# Fitting a minibinder to Kelch like family member 6

The target, tetrapod Kelch like family member 6 (possibly a single domain): MLMAGQRGIWTMGDMVEKSLEEPLAPPTDEPSQKTGDLVEILNEDKAKFDDTGLSLILQNGLETLRVENALTDVILCVDIQEFSCHRVVLAAASNYFRAMFCNDLKEKYEKRIIIKGVDAETMHTLLDYTYTSKALITKQNVQRVLEAANLFQVSC

The starting 68-residue minibinder: MSIKEELEKLIEKAKNAESPEEAIEYAEKLLETKKKSPSEGSRNSIGYRLMLMAVKAWIEFLKEEEKQ

Modelled complex:
């Protein structure tokens, strides 16, 4: 929590003045240390903040949970490989999985789900992308990645 | 025909293209077809975003082959 609007020895004006004497905020490519931005003073008792950096923190936490196999609640079975992951992450990121987990389909209740139409290496790439925003696309996998991406699209 | 079906046909045409230039033309058409999709749910999914990234990578790979 930041110290916005707090009384004490120094006023809010003193804080702003010190900031202006130094270089502006660090480059935007620095991760995770950015605090929320004040969006609006609503009234005497309320201030609104928008922290665009929080999403990266949450995503990194979810990836850590996946690696640790913590709180995972579904296993995707592709060929002979199994991928333990989180239903809520998959459903939030993909309408294909949202339809599978949030509707009255049998997969809603099953721990292990067989996925057809994609190979294990491509599924690994898709899951890494889902959890980390990063995908390695190569000459050897690009066509399979494209086909899987198209398969996992579901119109709303 | 649905957008999904149109994309599948474009993917197949690019895979069977007779030249790198023809394959690039189909890949660029894939990008235009995805940009024209009106569904915001589809545009916000990992499938949509990964498809755009894969098509862009594919175009770059094909351009590299033309230089050789």
């Amino acid at each position: 929590m930041l110290m916005a609007g707090q009384r004490g020895i120094w006023t809010m004006g003193d804080m702003v003045e010190k900031s202006l004497e130094e270089p502006l905020a660090p480059p935007t490519d620095e991760p995770s240390q950015k605090t929320g931005d004040l969006v609006e003073i609503l009234n005497e008792d309320k201030a609104k903040f928008d922290d665009t950096g929080l999403s990266l923190i949450l995503q990194n936490g979810l990836e850590t949970l996946r690696v640790e196999n913590a709180l995972t609640d579904v296993i995707l079975c592709v060929d002979i490989q199994e991928f333990s992951c989180h239903r809520v992450v998959l459903a939030a990121a993909s309408n294909y999985f949202r339809a599978m987990f949030c509707n009255d389909l049998k997969e809603k209740y099953e721990k292990r789900i067989i996925i057809k139409g994609v190979d294990a290496e491509t599924m690994h790439t898709l899951l890494d992308y889902t959890y980390t925003s990063k995908a390695l696309i190569t000459k050897q996998n690009v066509q399979r990645v494209l086909e899987a991406a198209n398969l996992f699209q579901v119109s709303c | 025909m649905s957008i999904k079906e149109e994309l599948e046909k474009l993917i197949e045409k690019a895979k069977n293209a007779e030249s790198p230039e023809e394959a690039i033309e189909y890949a660029e058409k894939l990008l235009e077809t995805k940009k024209k999709s009106p569904s915001e749910g589809s545009r916000n999914s990992i499938g949509y975003r990964l498809m755009l990234m894969a098509v862009k990578a594919w175009i770059e790979f094909l351009k590299e082959e033309e230089k050789q």

The site is a largely helical target surface, with hydrophobic Tyr129, Ile137, Val142 and Leu146 alongside polar Gln143, Glu147 and Gln153. The binder lays its fourth helix across it, from Ile46 to Phe61, with further contacts from helices 1 and 2.

All structures and outcomes here are computer predictions, not measurements. Each variant mutates the best design so far and is compared with it.

## 1. p.Glu8Gly + p.Ile11His

In binder helix 1, Glu8 grazes target Asn150 and Ile11 rests on target Leu146. What do glycine and histidine do here?

The pair is computed to be favorable and is carried forward. Gly8 has no lasting contact, while His11 hydrogen-bonds to target Gln143 in a shifted pose. The new bond may help, but neither mutation can be credited separately.

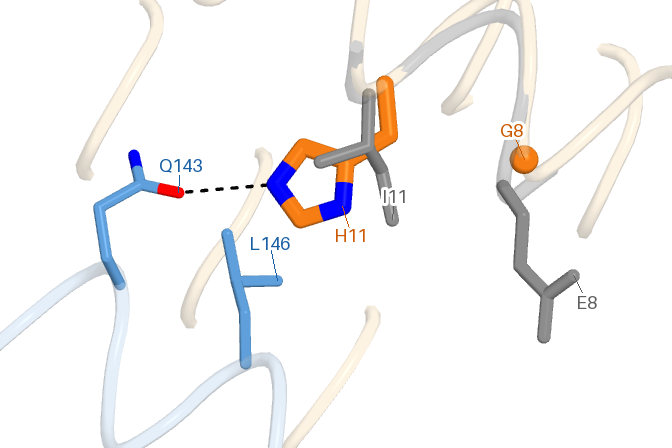
p.Glu8Gly + p.Ile11His near target Gln143 and Leu146, with the old binder overlaid on the new pose, old side chains gray, new ones orange and target residues blue. In every panel, a dashed line is a polar contact in that particular model; the text counts only contacts that most of the models share.

## 2. p.Glu40Trp + p.Ser42Val

In binder helix 3, Glu40 has no stable partner and Ser42 brushes target Asn95. How do two hydrophobic replacements fare?

They are computed to be unfavorable. Neither engages the target, and the pose moves: binder Gly47 gains a backbone hydrogen bond to target Gln153, but binder Val55 leaves target Leu146. The added nonpolar surface apparently finds nothing to bury against.

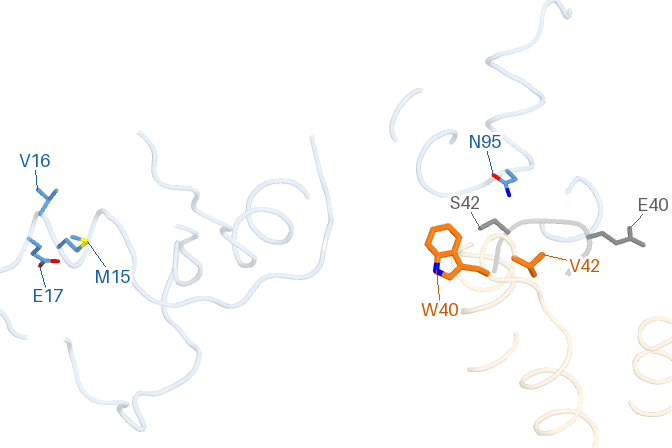
p.Glu40Trp + p.Ser42Val with target Met15, Val16, Glu17 and Asn95.

## 3. p.Ser45Ala + p.Trp58Tyr

Binder Ser45, in the loop before helix 4, skims target Ala93, while Trp58 covers target Val142, Gln143 and Leu146. What happens when both shrink?

The result is computed to be strongly unfavorable, with no reliable pose. Tyrosine may cover that patch less well than the broad indole, though losing the serine hydroxyl could also matter.

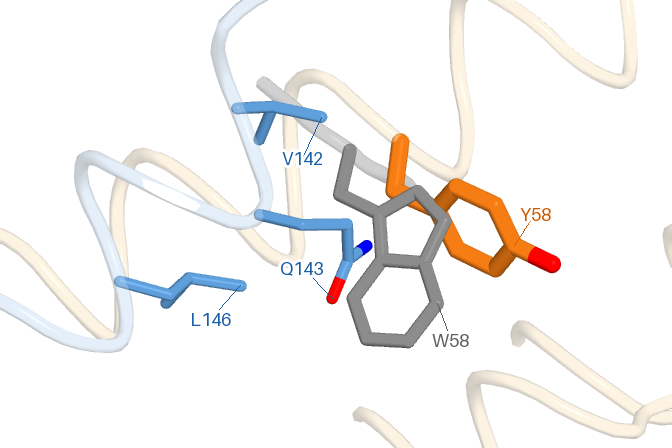
p.Trp58Tyr overlaid on the earlier design's pose, beside target Val142, Gln143 and Leu146.

## 4. p.Lys15Trp + p.Phe61Ile

Binder Lys15 lies against target Gln143, and Phe61, late in helix 4, meets target Ile137, Thr138, Lys139 and Val142. What follows from adding one ring and removing another?

This variant is computed to be unfavorable, and its placement is uncertain. Isoleucine may not span the phenylalanine's patch, or tryptophan may suit the polar edge poorly.

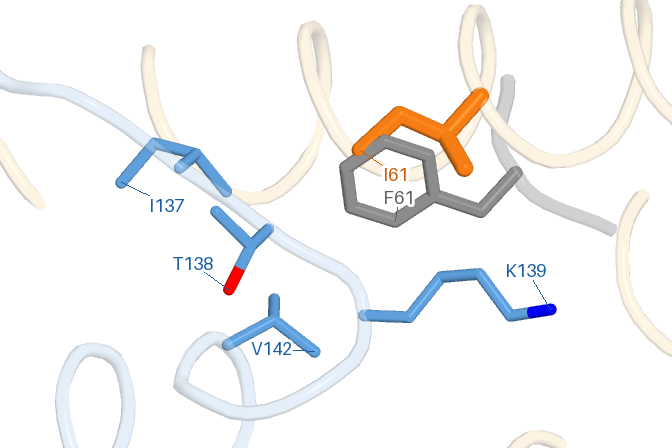
p.Phe61Ile with target Ile137, Thr138, Lys139 and Val142.

## 5. p.Lys35Phe + p.Arg43Asn

Binder Lys35 in helix 2 and Arg43 in helix 3 make no sustained target contact. Does replacing these positive charges matter?

The exchange is computed to be unfavorable. Neither new side chain finds a partner. As the pose shifts, binder Met51 gains packing on target Ala149, but binder Lys34 loses its hydrogen bond to target Gln153, suggesting an indirect cost.

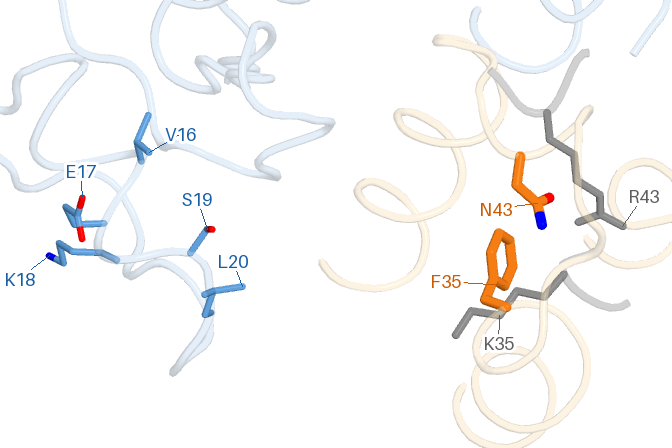
p.Lys35Phe + p.Arg43Asn with target Val16, Glu17, Lys18, Ser19 and Leu20.

## 6. p.Arg49Leu

Binder Arg49, in helix 4, only just reaches target Tyr129. How does leucine compare?

Leucine is computed to be unfavorable, although it does pack against that tyrosine. The contacts do not explain this, but a position at the rim may prefer a charged, water-friendly side chain.

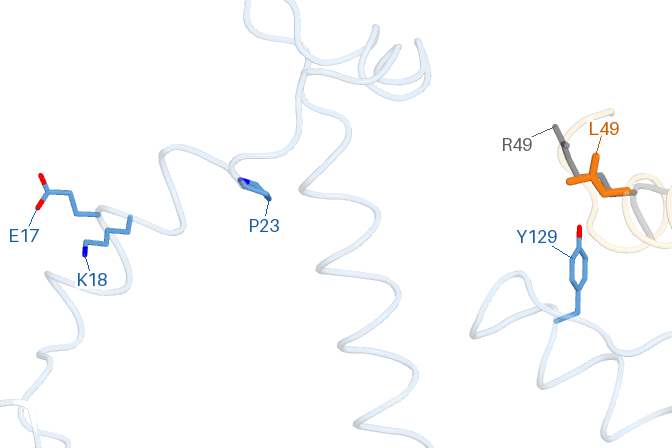
p.Arg49Leu with target Glu17, Lys18, Pro23 and Tyr129.

## 7. p.Ser45Asp

Binder Ser45 makes only glancing contact with target Ala93. What does a carboxylate do in this loop?

It is computed to be strongly favorable, and this variant becomes the best design so far. The pose adjusts, with Asp45 packing against target Asn95 and hydrogen-bonding to its backbone. A short carboxylate is a good acceptor for a backbone NH, and probably anchors the start of helix 4.

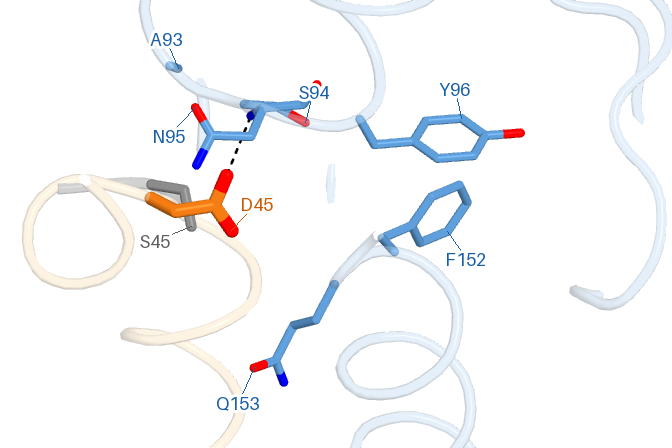
p.Ser45Asp, with the old binder overlaid on the new pose, near target Ala93, Ser94, Asn95 and Tyr96.

## 8. p.Lys35Tyr + p.Met53Ile

Binder Lys35 has no regular partner, while Met53 in helix 4 leans on target Tyr129. What is the effect of tyrosine and isoleucine?

Together they are computed to be unfavorable. The pose changes, yet Ile53 still meets target Tyr129 and Tyr35 makes no lasting contact, so the cause is unclear.

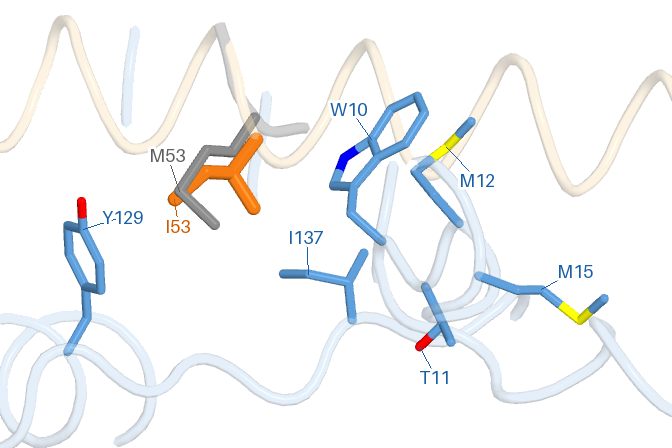
p.Met53Ile with target Trp10, Thr11, Met12, Met15, Tyr129 and Ile137.

## 9. p.Lys29Arg

Binder Lys29 sits in helix 2, away from the target. Does the kind of positive side chain matter?

The mutation is computed to be essentially neutral and is not kept. Arginine preserves the charge and likewise stays clear of the interface, which probably explains the indifference.

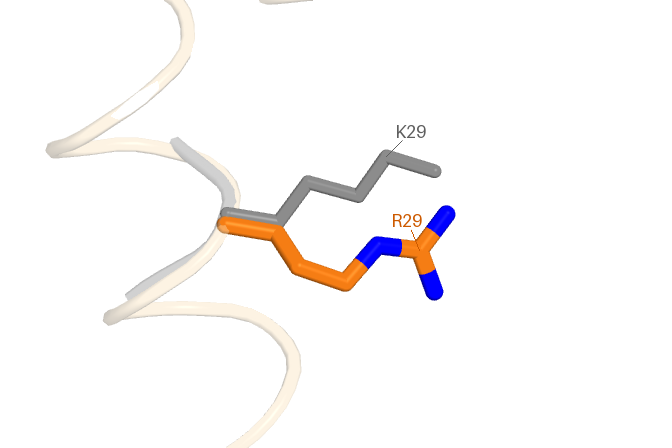
p.Lys29Arg, with no target residue near enough to draw.

## 10. p.His11Ile + p.Gly47Ala

Binder His11 now bonds to target Gln143 and rests on Leu146, while Gly47 in helix 4 brushes target Ala149 and Gln153. What comes of restoring isoleucine and adding a methyl group?

The combination is computed to be favorable, and both mutations are carried forward. Ile11 packs on target Leu146 and Asn150, and Ala47 on target Phe152 and Gln153. Binder Lys4 also gains hydrogen bonds with target Asn150 and the backbone of Leu151.

Alanine may fill a small gap and steady the helix, though its share cannot be separated from isoleucine's. The histidine's hydrogen bond appears dispensable.

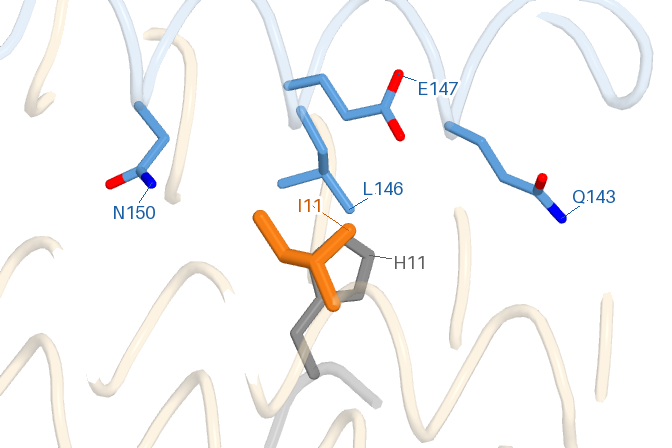
p.His11Ile with target Gln143, Leu146, Glu147 and Asn150.

## 11. p.Lys15Ile + p.Lys29Arg

Binder Lys15 lies along target Gln143 and forms a salt bridge with Glu147, whereas Lys29 has no partner. How does replacing both lysines turn out?

The variant is computed to be unfavorable. Ile15 touches both target residues but cannot form the salt bridge, and binder Leu50 loses target Ala149. Since p.Lys29Arg alone was neutral earlier, the missing charge at 15 is the likelier cause.

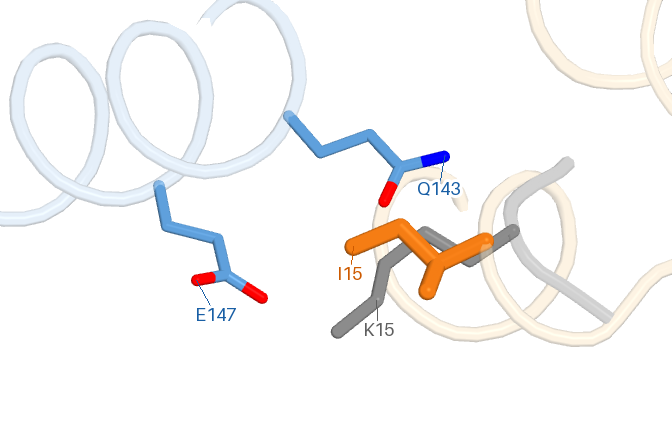
p.Lys15Ile with target Gln143 and Glu147.

## 12. p.Leu7Lys + p.Asp45Ile

Binder Leu7 in helix 1 grazes target Asn150. Asp45 packs on target Ser94 and Asn95 and bonds to the latter's backbone. What if leucine gives way to a charge and aspartate to a hydrocarbon?

This is computed to be strongly unfavorable, and no dependable pose emerges. Isoleucine's side chain cannot accept the hydrogen bond, a plausible cause, though lysine might also disturb the binder's own packing.

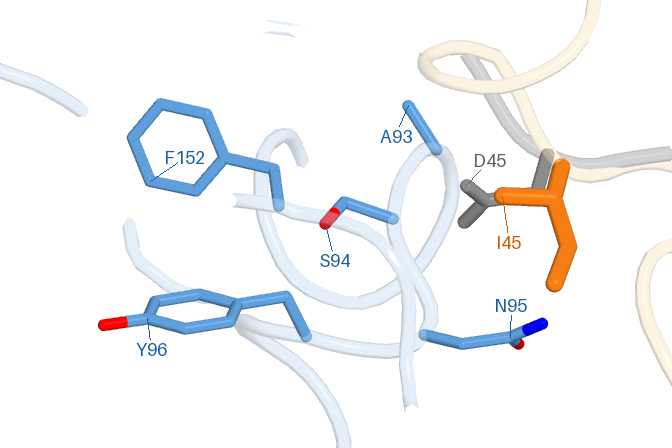
p.Asp45Ile overlaid on the earlier design's pose, near target Ala93, Ser94, Asn95 and Tyr96.

## 13. p.Ile46Val + p.Met53Ile

Binder Ile46 shares a backbone hydrogen bond with target Ala93 and nestles against Ala93, Ser94, Tyr129 and Thr130. Binder Met53 now touches target Tyr129 and Ile137. How do these hydrophobic swaps compare?

They are computed to be about neutral and are not adopted. Val46 keeps isoleucine's contacts, while Ile53 retains target Tyr129 but loses Ile137. Both positions seem to tolerate a modest change of shape.

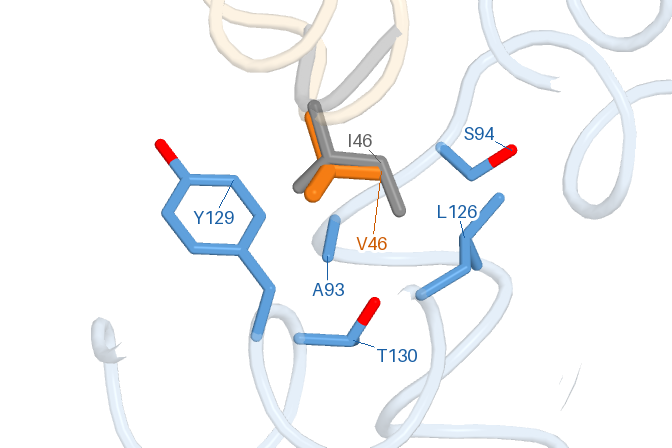
p.Ile46Val with target Ala93, Ser94, Leu126, Tyr129 and Thr130.

## 14. p.Ile46Val + p.Phe61Met

Binder Ile46 sits by target Ala93 and Tyr129, and Phe61 spans target Ile137, Thr138, Lys139 and Val142. What does valine do when paired with methionine?

This pairing is computed to be unfavorable. Val46 again holds its contacts, but Met61 keeps only target Thr138, and binder Met53 leaves target Tyr129. With valine tolerated in the previous variant, the lost ring is the main suspect.

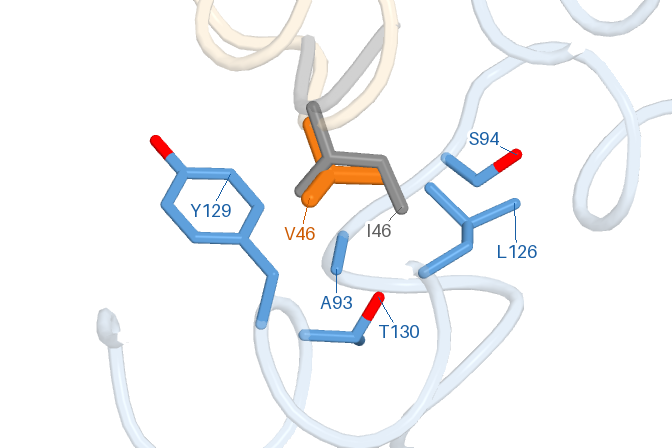
p.Ile46Val, as placed in this variant, with target Ala93, Ser94, Leu126, Tyr129 and Thr130.

## 15. p.Lys15Glu + p.Ser42Arg

Binder Lys15 pairs with target Glu147, and Ser42 lightly touches target Asn95. What happens with one charge reversed and another added?

The outcome is computed to be strongly unfavorable. Glu15 loses the salt bridge and scarcely reaches target Gln143, binder Ile11 leaves target Leu146, and Arg42 finds no partner. Repulsion from target Glu147 may displace helix 1, although arginine could contribute.

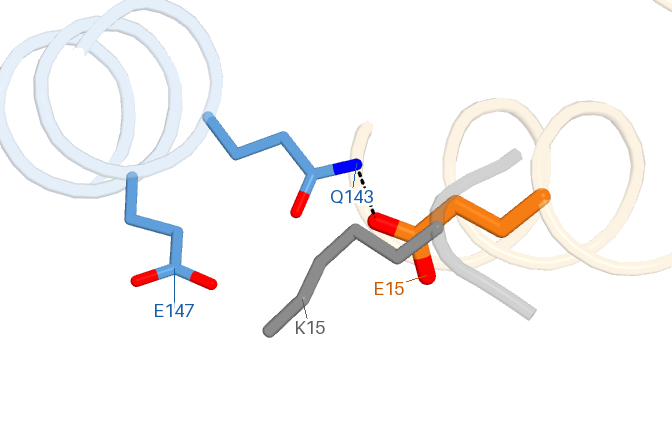
p.Lys15Glu with target Gln143 and Glu147.

## 16. p.Ala47Ile + p.Tyr48Phe

Binder Ala47 fits against target Phe152 and Gln153, and Tyr48 skims that glutamine. What results from enlarging one and removing the other's hydroxyl?

These mutations are computed to be strongly unfavorable. Ile47 additionally reaches target Leu126 and Ala149, while Phe48 has no lasting contact. Binder Leu50 loses target Ala149, and binder Lys4 its bond to the backbone of target Gln153. Isoleucine may crowd a tight space, though the missing hydroxyl cannot be excluded.

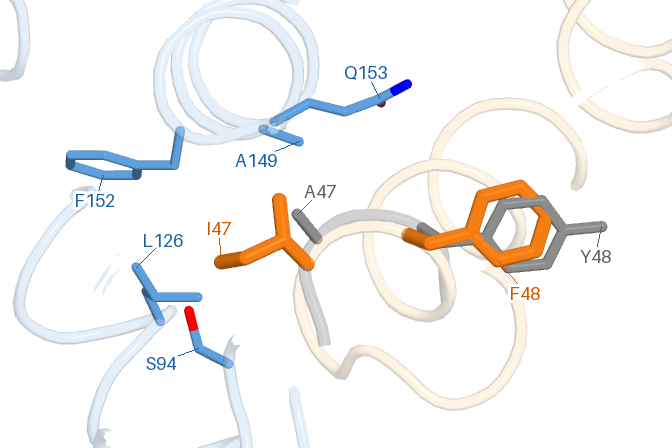
p.Ala47Ile + p.Tyr48Phe with target Ser94, Leu126, Ala149, Phe152 and Gln153.

## 17. p.Glu12Trp + p.Asp45Glu

Binder Glu12 in helix 1 lies near the like-charged target Glu147, and Asp45 bonds to the backbone of target Asn95. What about removing the first acid and lengthening the second?

The change is computed to be strongly unfavorable. Trp12 does not engage the target. Glu45 still hydrogen-bonds to target Asn95, but no longer to its backbone, and it loses Ser94. Aspartate's exact reach probably matters, though tryptophan may share the cost.

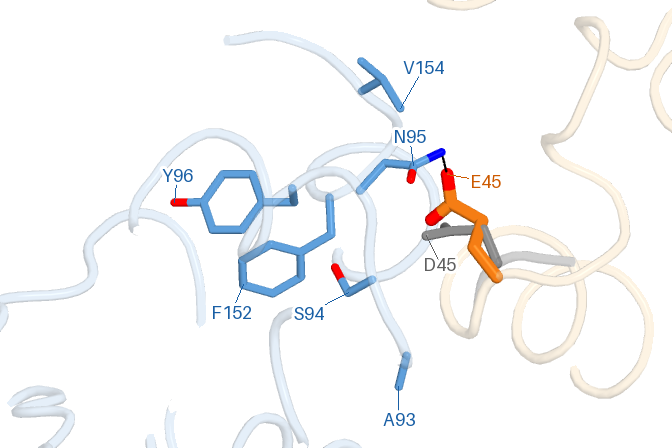
p.Asp45Glu with target Ala93, Ser94, Asn95, Tyr96, Phe152 and Val154.

## 18. p.Lys35Tyr

Binder Lys35 has no persistent target contact. What does tyrosine do on its own?

Alone, it is computed to be unfavorable. Tyr35 also stays off the target, so the contacts offer no explanation. This mutation could account for the result of variant 8.

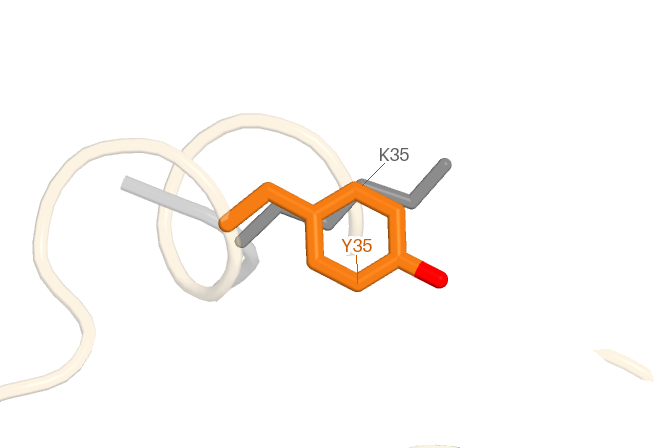
p.Lys35Tyr, with no target residue within drawing range.

## The resulting design

The best design overall is variant 10: MSIKEELGKLIEKAKNAESPEEAIEYAEKLLETKKKSPSEGSRNDIAYRLMLMAVKAWIEFLKEEEKQ

It differs from the start by p.Glu8Gly + p.Ser45Asp + p.Gly47Ala, with Ile11 restored. Together these are computed to be strongly favorable, and the predicted interface is confident.

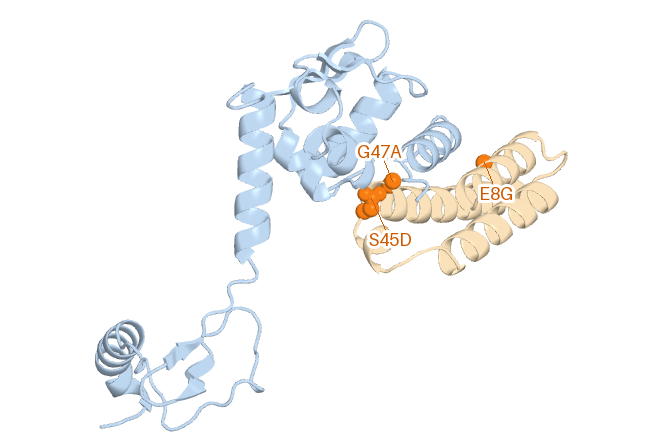
The whole final complex, with the target pale blue, the binder pale orange and side chains that differ from the start as orange spheres.

## What this target wants

The predictions favor a hydrophobic face on binder helix 4. Isoleucine or valine at 46 meets target Ala93 and Tyr129, while Leu50, Met51, Met53, Ala54, Val55 and Ala57 cover the surface around target Tyr129, Ile137, Leu146 and Ala149. Large aromatics, Trp58 and Phe61, appear preferred near target Val142, and a small alanine at 47 beside target Phe152.

Around that face, they favor precisely placed polar groups. The clearest is binder Asp45 against the backbone of target Asn95. Binder Lys15 complements target Glu147 next to the hydrophobic Ile11, while Lys4 and Lys34 hydrogen-bond to the target's edge between Asn150 and Gln153.

The predictions argue against longer or nonpolar residues at binder position 45, losing the positive charge at 15, bulk at 47 and smaller residues at 58 or 61, though these lessons come from paired mutations. They also disfavor leucine at 49 and aromatics at 35, where added hydrophobic surface brings no computed benefit.